# Designing a minibinder for an excisionase-like protein from Oceanospirillaceae

Target sequence: MPIEQLMPLHEWRTQRFTTPPSRSTVKRWCVNGHIPAKLIGGKWFVRVEEERRSTGDPLVDQVLADNGSTQTK

Starting binder: SPAARVLRAKRIFLETVARELSGEKRWRFLRSLALVFKEMRGRPAEEIVPDLEVAAEQEGDPEVMRAFEKAARLYLRALRAQ

Here is the predicted structure of the unmutated complex.
């Protein structure tokens, strides 16, 4: 599936943040639907392309779009 | 209305961050801020500032902390404006 990439939750956690939040915090985000994730075989996986594309907060997404923040510095 | 004031304050915060940062620093921090705003939904708008600060600290970059500090000042000022 070249469109959907899945990353184990704790791998995503450590590459996404310089000082990662706790393991329980990121699990809570998955359970509460705050990050796009799937539960497979009792383990959480982040849908990394979806997470990069949209935050799920309309105002944050609007600010990102308005400022051309999709990639370059 | 009170709800409109909170939304405007949130916009001011986010736009300040977007103005003060660029590139990947901006993109990463704005995405982290979305998580804080979602998790703190229902809390009084003034009370989430410490959680926004934690998100800035977790980026591990003094430039992000300076952007946060400016944004937080403008955010609180906007919440107090009638």
């Amino acid at each position: 599936m070249p469109i959907e990439q899945l990353m184990p939750l704790h791998e995503w956690r450590t590459q996404r943040f310089t000082t990662p939040p706790s393991r329980s915090t990121v699990k809570r985000w998955c359970v509460n639907g705050h990050i796009p994730a799937k539960l497979i075989g009792g383990k959480w996986f982040v849908r990394v392309e979806e997470e990069r594309r949209s935050t799920g907060d309309p105002l944050v997404d609007q600010v990102l779009a308005d400022n051309g923040s999709t990639q370059t510095k | 209305s009170p709800a409109a004031r909170v939304l405007r304050a949130k916009r001011i915060f986010l736009e300040t961050v977007a103005r003060e940062l660029s590139g990947e620093k901006r993109w990463r921090f704005l995405r982290s801020l979305a998580l804080v705003f979602k998790e703190m939904r229902g809390r009084p708008a003034e009370e989430i500032v410490p959680d926004l600060e934690v998100a800035a600290e977790q980026e591990g970059d003094p430039e992000v902390m300076r952007a946060f500090e400016k944004a937080a000042r403008l955010y609180l000022r906007a919440l107090r404006a009638q």

Every structure and binding outcome here comes from computation rather than experiment.

## 1. L35I + K38P

What does L35I + K38P do to the starting binder's affinity?

Prediction: It lowers it sharply, so the starting design remains the current lead.

In binder helix 2, L35 nestles against target W29, H34 and I35, while K38 hydrogen-bonds to the backbone of target H34 and T55. Isoleucine loses the H34 contact. Proline loses both hydrogen bonds and may also distort the helix.

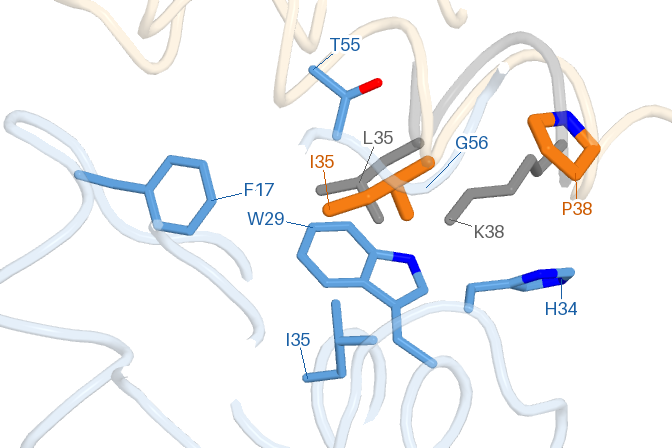
L35I + K38P near target W29, H34, I35 and T55, with old side chains gray, new ones orange and target residues blue. Throughout, dashed lines are the polar contacts of just the one model drawn; the description keeps to bonds found in a majority of the models.

## 2. L30I + K38R

Where does L30I + K38R stand relative to the current lead?

Prediction: Behind it.

Binder position 30, in helix 2, still touches target L64. The new arginine hydrogen-bonds to target H34 and the backbone of G33 and T55. Elsewhere, binder E59 loses its salt bridge with target R16, which may outweigh the added bonding.

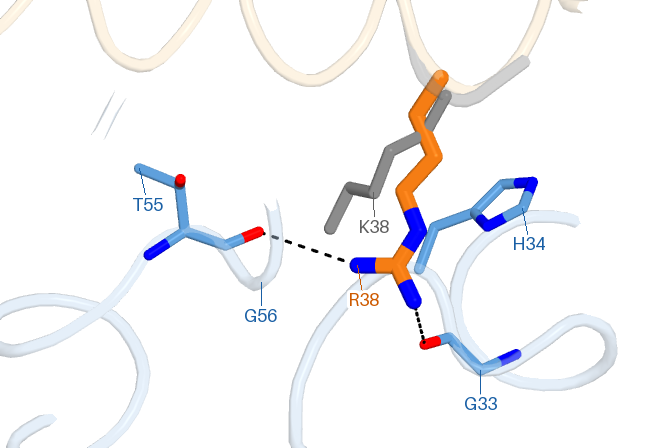
K38R near target G33, H34 and T55.

## 3. E15D + L35K

Does E15D + L35K compromise binding?

Prediction: Yes, severely, and no reliable bound structure emerges.

E15, in binder helix 1, only grazes target V63. Binder L35 lies against target W29 and I35, a nonpolar surface that probably accommodates a charged lysine poorly.

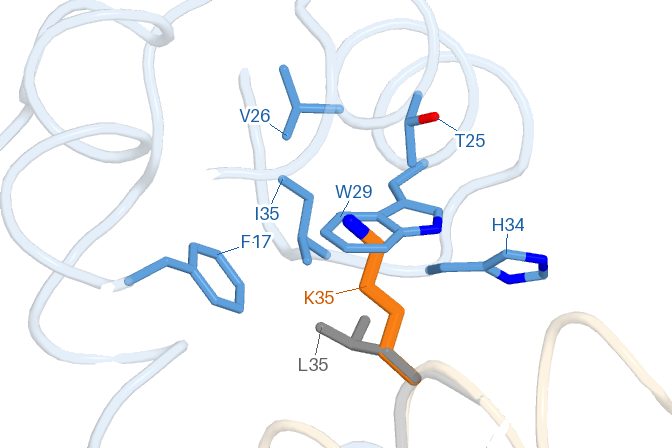
L35K near target W29, H34 and I35, overlaid on the earlier design's pose.

## 4. W27R + E59L

Up, down or flat: binding after W27R + E59L?

Prediction: Up. This variant becomes the current lead.

In binder helix 2, W27 rests against target R52. Arginine instead hydrogen-bonds to that residue's backbone and reaches target L64, plausibly using both its polar tip and its long stem. In helix 3, E59L gives up the salt bridge with target R16 but keeps a backbone hydrogen bond to T18. Either mutation could supply the gain.

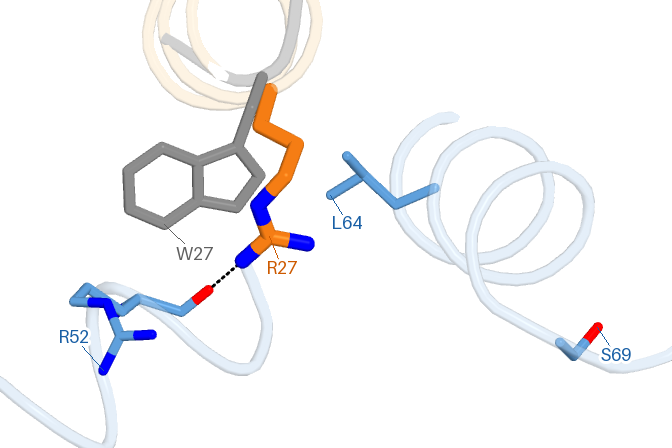
W27R near target R52 and L64.

## 5. V6A + R28D

What does V6A + R28D do to affinity?

Prediction: It raises it, and both mutations join the current lead.

Position 6, in binder helix 1, has no lasting target contact before or after. In helix 2, binder R28 places a positive charge beside target R16. Aspartate removes that repulsion while keeping one backbone hydrogen bond to R16, a likely explanation, though the mutations are not tested separately.

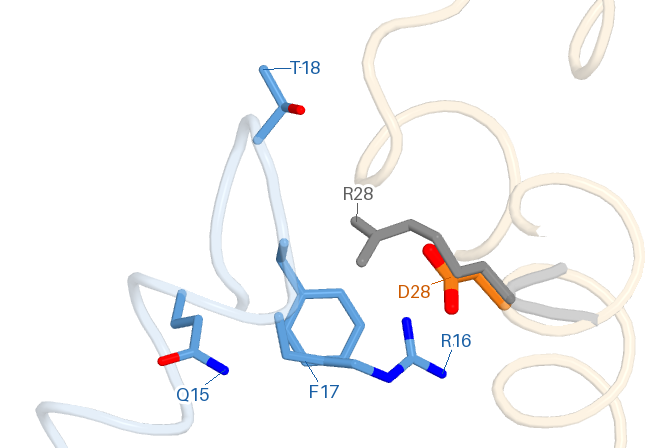
R28D near target R16 and F17.

## 6. R31A + M40K

Where does R31A + M40K stand against the current lead?

Prediction: Ahead, so it takes over as the current lead.

R31, in binder helix 2, forms a salt bridge with target E51 but crowds the positive R16 and R52. Alanine merely brushes this patch, and binder R27 gains a hydrogen bond to the backbone of target E51. Less repulsion and more room may explain the gain. Neither residue at binder position 40 makes steady target contact.

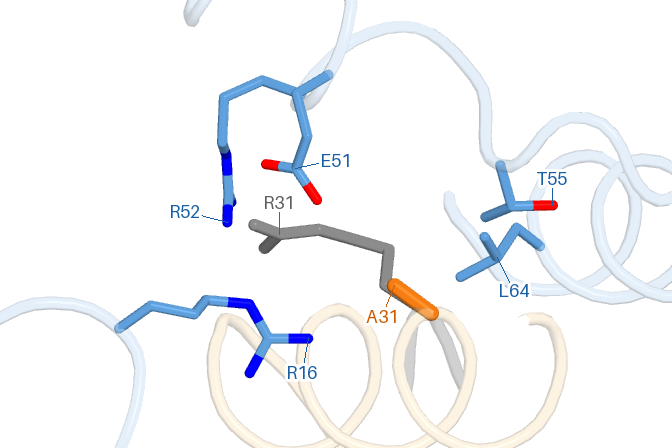
R31A near target R16, E51, R52 and T55.

## 7. R27Q + L35Y

Does R27Q + L35Y compromise binding?

Prediction: Yes, heavily.

Binder R27 makes a salt bridge with target E51 and hydrogen-bonds to the backbone of E51 and R52. Glutamine loses these bonds and touches only R52. Tyrosine keeps the contacts of binder L35 and adds a hydrogen bond to target E51, which apparently cannot compensate. Its bulk may carry a cost too.

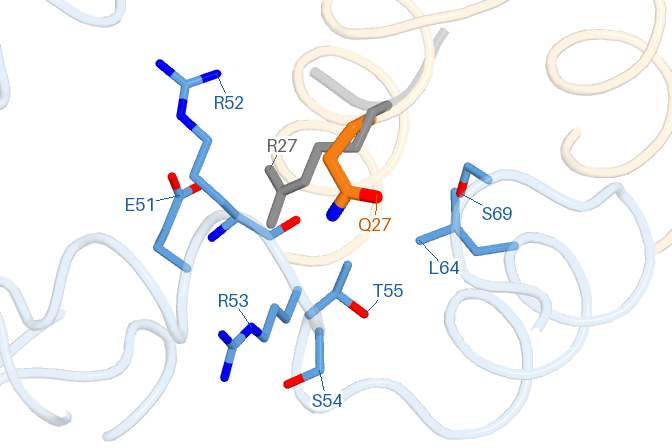
R27Q near target E51, R52 and L64.

## 8. L7R + L14F

Up, down or flat: binding after L7R + L14F?

Prediction: Down.

In binder helix 1, L7R loses a faint contact with target L59. Phenylalanine meets the same target residues as binder L14: L59, V60 and V63. The larger ring may shift the fit, since binder A34 loses target V60 and binder R27 loses its hydrogen bond to target R52.

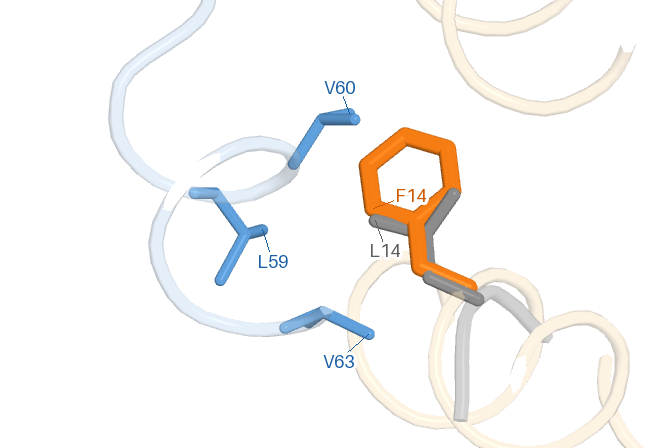
L14F near target L59, V60 and V63.

## 9. A31E + L59F

What does A31E + L59F do to affinity?

Prediction: It lowers it drastically, leaving the bound arrangement uncertain.

Binder A31 sits near target R16, E51 and T55, where glutamate could crowd its neighbours or repel E51. Binder L59 contributes a backbone hydrogen bond to target T18, so a ring there offers no obvious benefit.

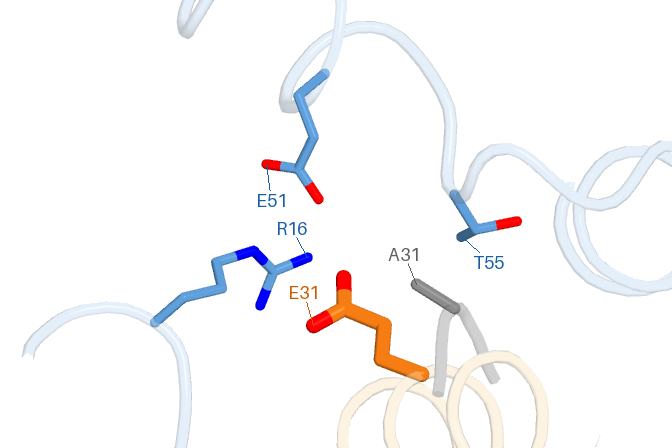
A31E near target R16, E51 and T55.

## 10. Q58K + L59Y

Where does Q58K + L59Y stand relative to the current lead?

Prediction: Far behind.

Q58, in binder helix 3, pairs its backbone with target T18 and T19 and touches P21. Lysine retains only a contact with T19, and binder Y59 loses the hydrogen bond to T18. Binder D28 also lets go of target R16. The mutations seem to unseat this stretch of the interface.

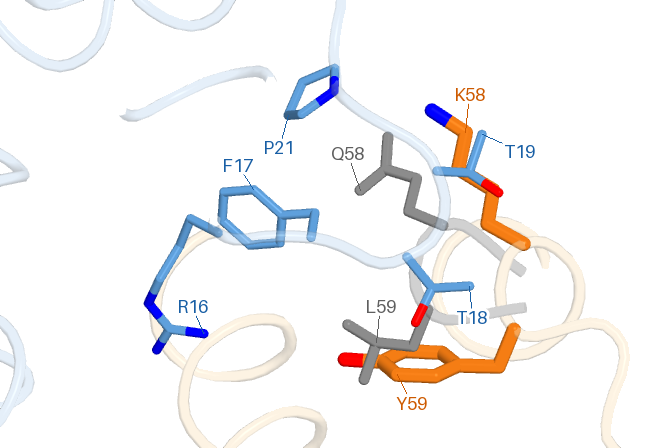
Q58K + L59Y near target T18, T19 and P21.

## 11. E15Q + E39K

Does E15Q + E39K compromise binding?

Prediction: Yes, greatly, with no dependable model of the complex.

Binder E15 has little target contact to lose. E39, in helix 2, makes a salt bridge with target R28 and a hydrogen bond to W29. Lysine would turn that attraction into repulsion, making it the likelier cause.

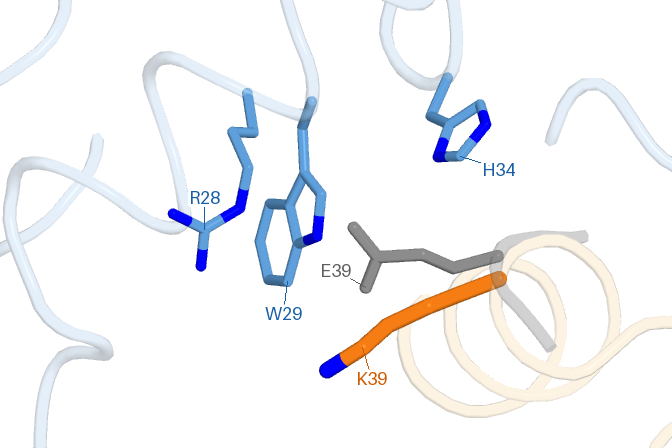
E39K near target R28, W29 and H34.

## 12. L7M + A31I

Up, down or flat: binding after L7M + A31I?

Prediction: Well down.

Methionine loses binder L7's light touch on target L59. Isoleucine fills more space than binder A31 and meets target R16 and F17. Meanwhile binder L14 loses target V63, and binder A18 and R26 lose target N67, suggesting that the added bulk pries the partners apart.

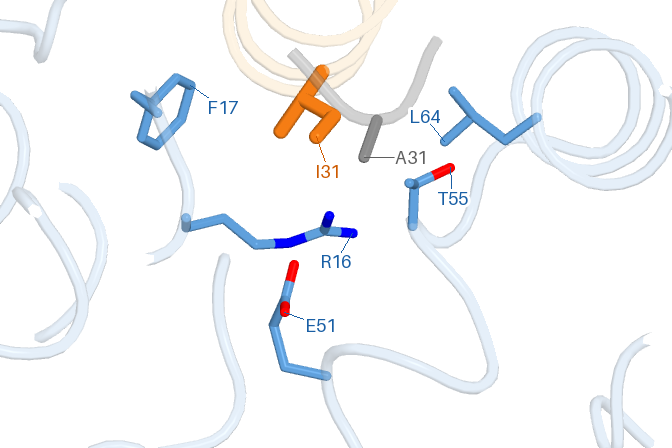
A31I near target R16, F17 and E51.

## 13. L30I + G60K

What does L30I + G60K do to affinity?

Prediction: It cuts it steeply, and the binder finds no convincing placement.

Binder L30 lies against target L64, and G60 sits in a binder loop skimming target T18. Isoleucine branches close to the backbone, while lysine restricts the shapes glycine allows. Either could disturb the fit.

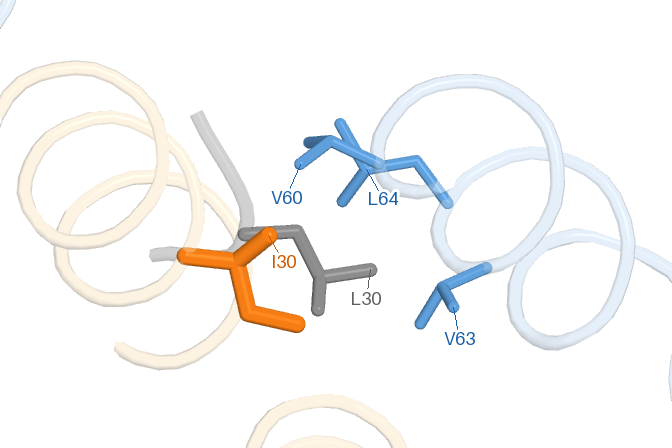
L30I near target V60, V63 and L64.

## 14. L14Y + L30V

Where does L14Y + L30V stand against the current lead?

Prediction: Far behind, without a trustworthy bound structure.

These two binder leucines cover target L59, V60, V63 and L64. Tyrosine brings bulk and a hydroxyl to this hydrophobic patch, while valine has less reach. Both probably match it less well than leucine.

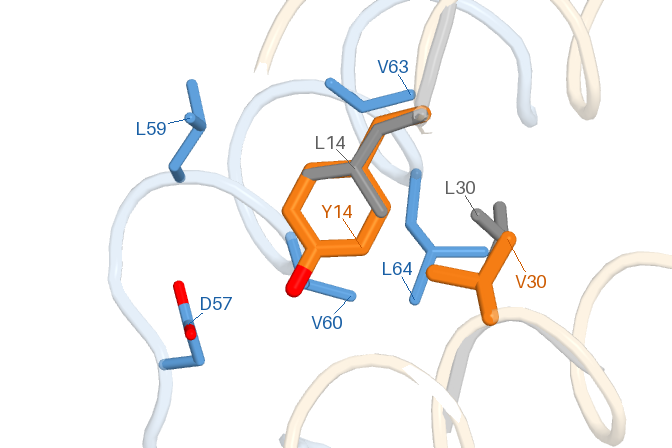
L14Y + L30V near target L59, V60, V63 and L64, overlaid on the earlier design's pose.

## 15. K10R + L59F

Does K10R + L59F compromise binding?

Prediction: Yes, badly.

In binder helix 1, K10R keeps the contact with target L59 but loses the salt bridge with D57, despite retaining the charge. Binder F59 preserves the backbone hydrogen bond to target T18. The lost bridge may matter, although every variant with a ring at binder position 59 fares poorly.

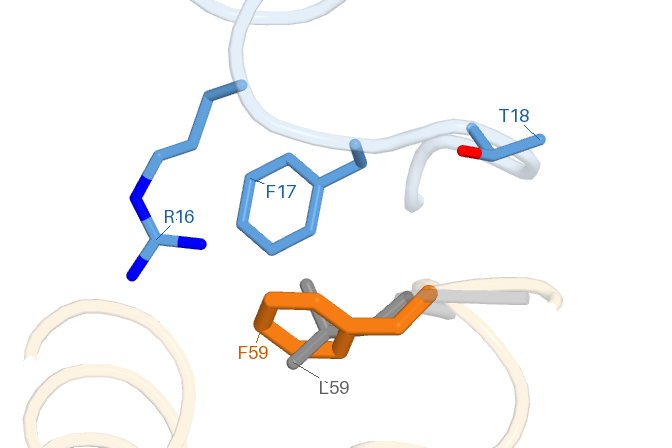
L59F near target R16, F17 and T18.

## 16. L7V + G60S

Up, down or flat: binding after L7V + G60S?

Prediction: Sharply down.

Valine grazes target L59 just as binder L7 does. Serine at binder position 60 adds closer contact with target T18 and a hydrogen bond to T19. The contacts do not explain the drop; the loop may need glycine's flexibility.

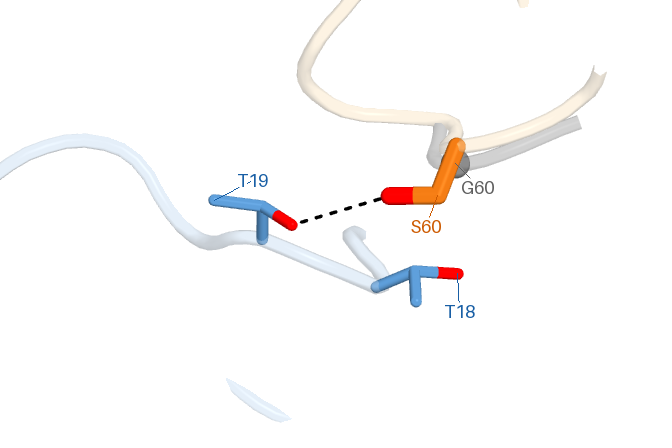
G60S near target T18 and T19.

## 17. S32D + E39Y

What does S32D + E39Y do to affinity?

Prediction: It lowers it greatly, and no credible complex forms.

In binder helix 2, S32 hydrogen-bonds to target R16, which aspartate could in principle also engage. Tyrosine, however, cannot replace binder E39's salt bridge with target R28, a plausible source of the loss.

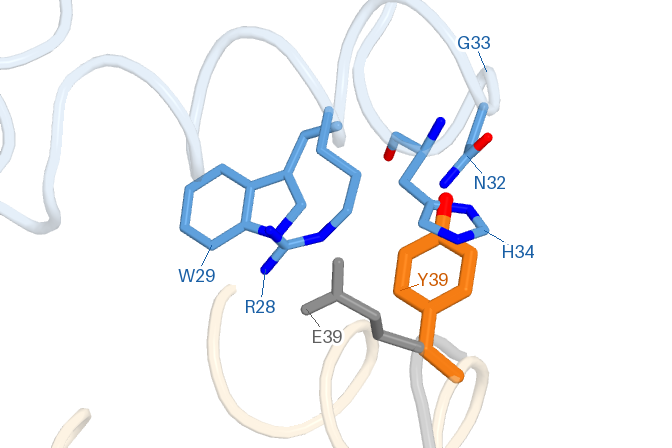
E39Y near target R28, W29 and H34, overlaid on the earlier design's pose.

## 18. R26E + A34K

Where does R26E + A34K stand relative to the current lead?

Prediction: Far behind, with the binder's placement unresolved.

In binder helix 2, R26 donates a hydrogen bond to the backbone of target N67, which a glutamate side chain cannot do. Binder A34 tucks against target D57 and V60, probably leaving little room for lysine.

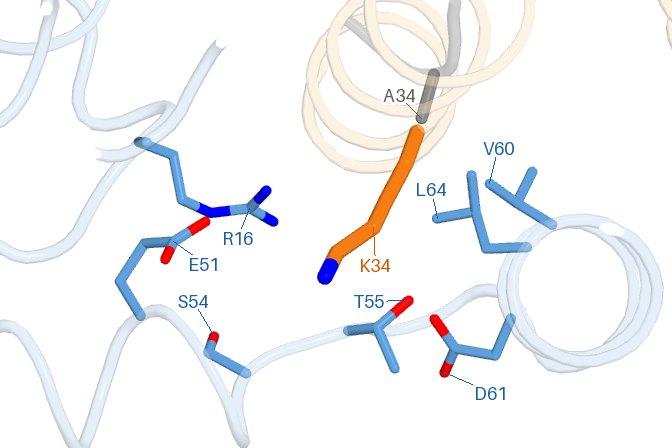
A34K near target T55, V60 and D61.

## What the predictions favor

The best design is variant 6, which carries V6A + W27R + R28D + R31A + M40K + E59L and is predicted to bind far better than the starting binder, with a confidently modelled interface.

Final sequence: SPAARALRAKRIFLETVARELSGEKRRDFLASLALVFKEKRGRPAEEIVPDLEVAAEQLGDPEVMRAFEKAARLYLRALRAQ

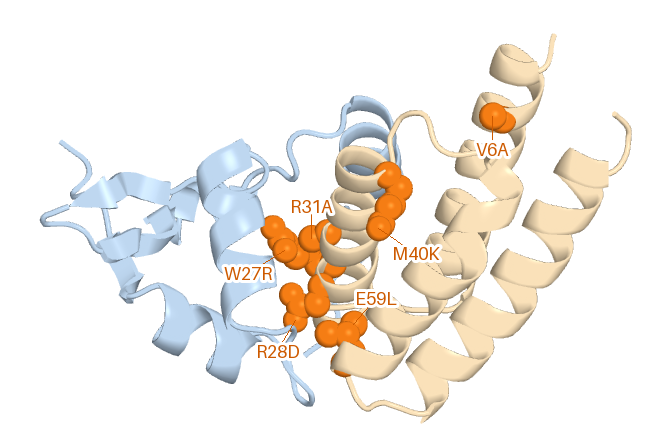
The final complex, with the target pale blue, the binder pale orange and mutated side chains as orange spheres.

Because the mutations come in pairs, individual preferences remain inferences. The predictions favor leucine at binder positions 14 and 30, covering the target's hydrophobic patch from L59 to L64, and at position 35, against target W29, H34 and I35. Binder positions 31 and 34 appear best kept as small as alanine, and position 60 as glycine.

Around this core, the models favor matched charges: binder K10 with target D57, binder R27 with target E51, and binder E39 with target R28. In the final design, binder D28 forms salt bridges with target R16 and R52, and binder E24 also pairs with R52. Binder R26, K38, Q58 and L59 secure the target's backbone with hydrogen bonds, while binder S32 bonds to target R16.

The predictions argue against positive charge at binder positions 28 and 31, aromatic rings at 14 and 59, branching near the backbone at 30, and loss of the acid at 39. Extra contacts are worth little if they disturb the fit already in place.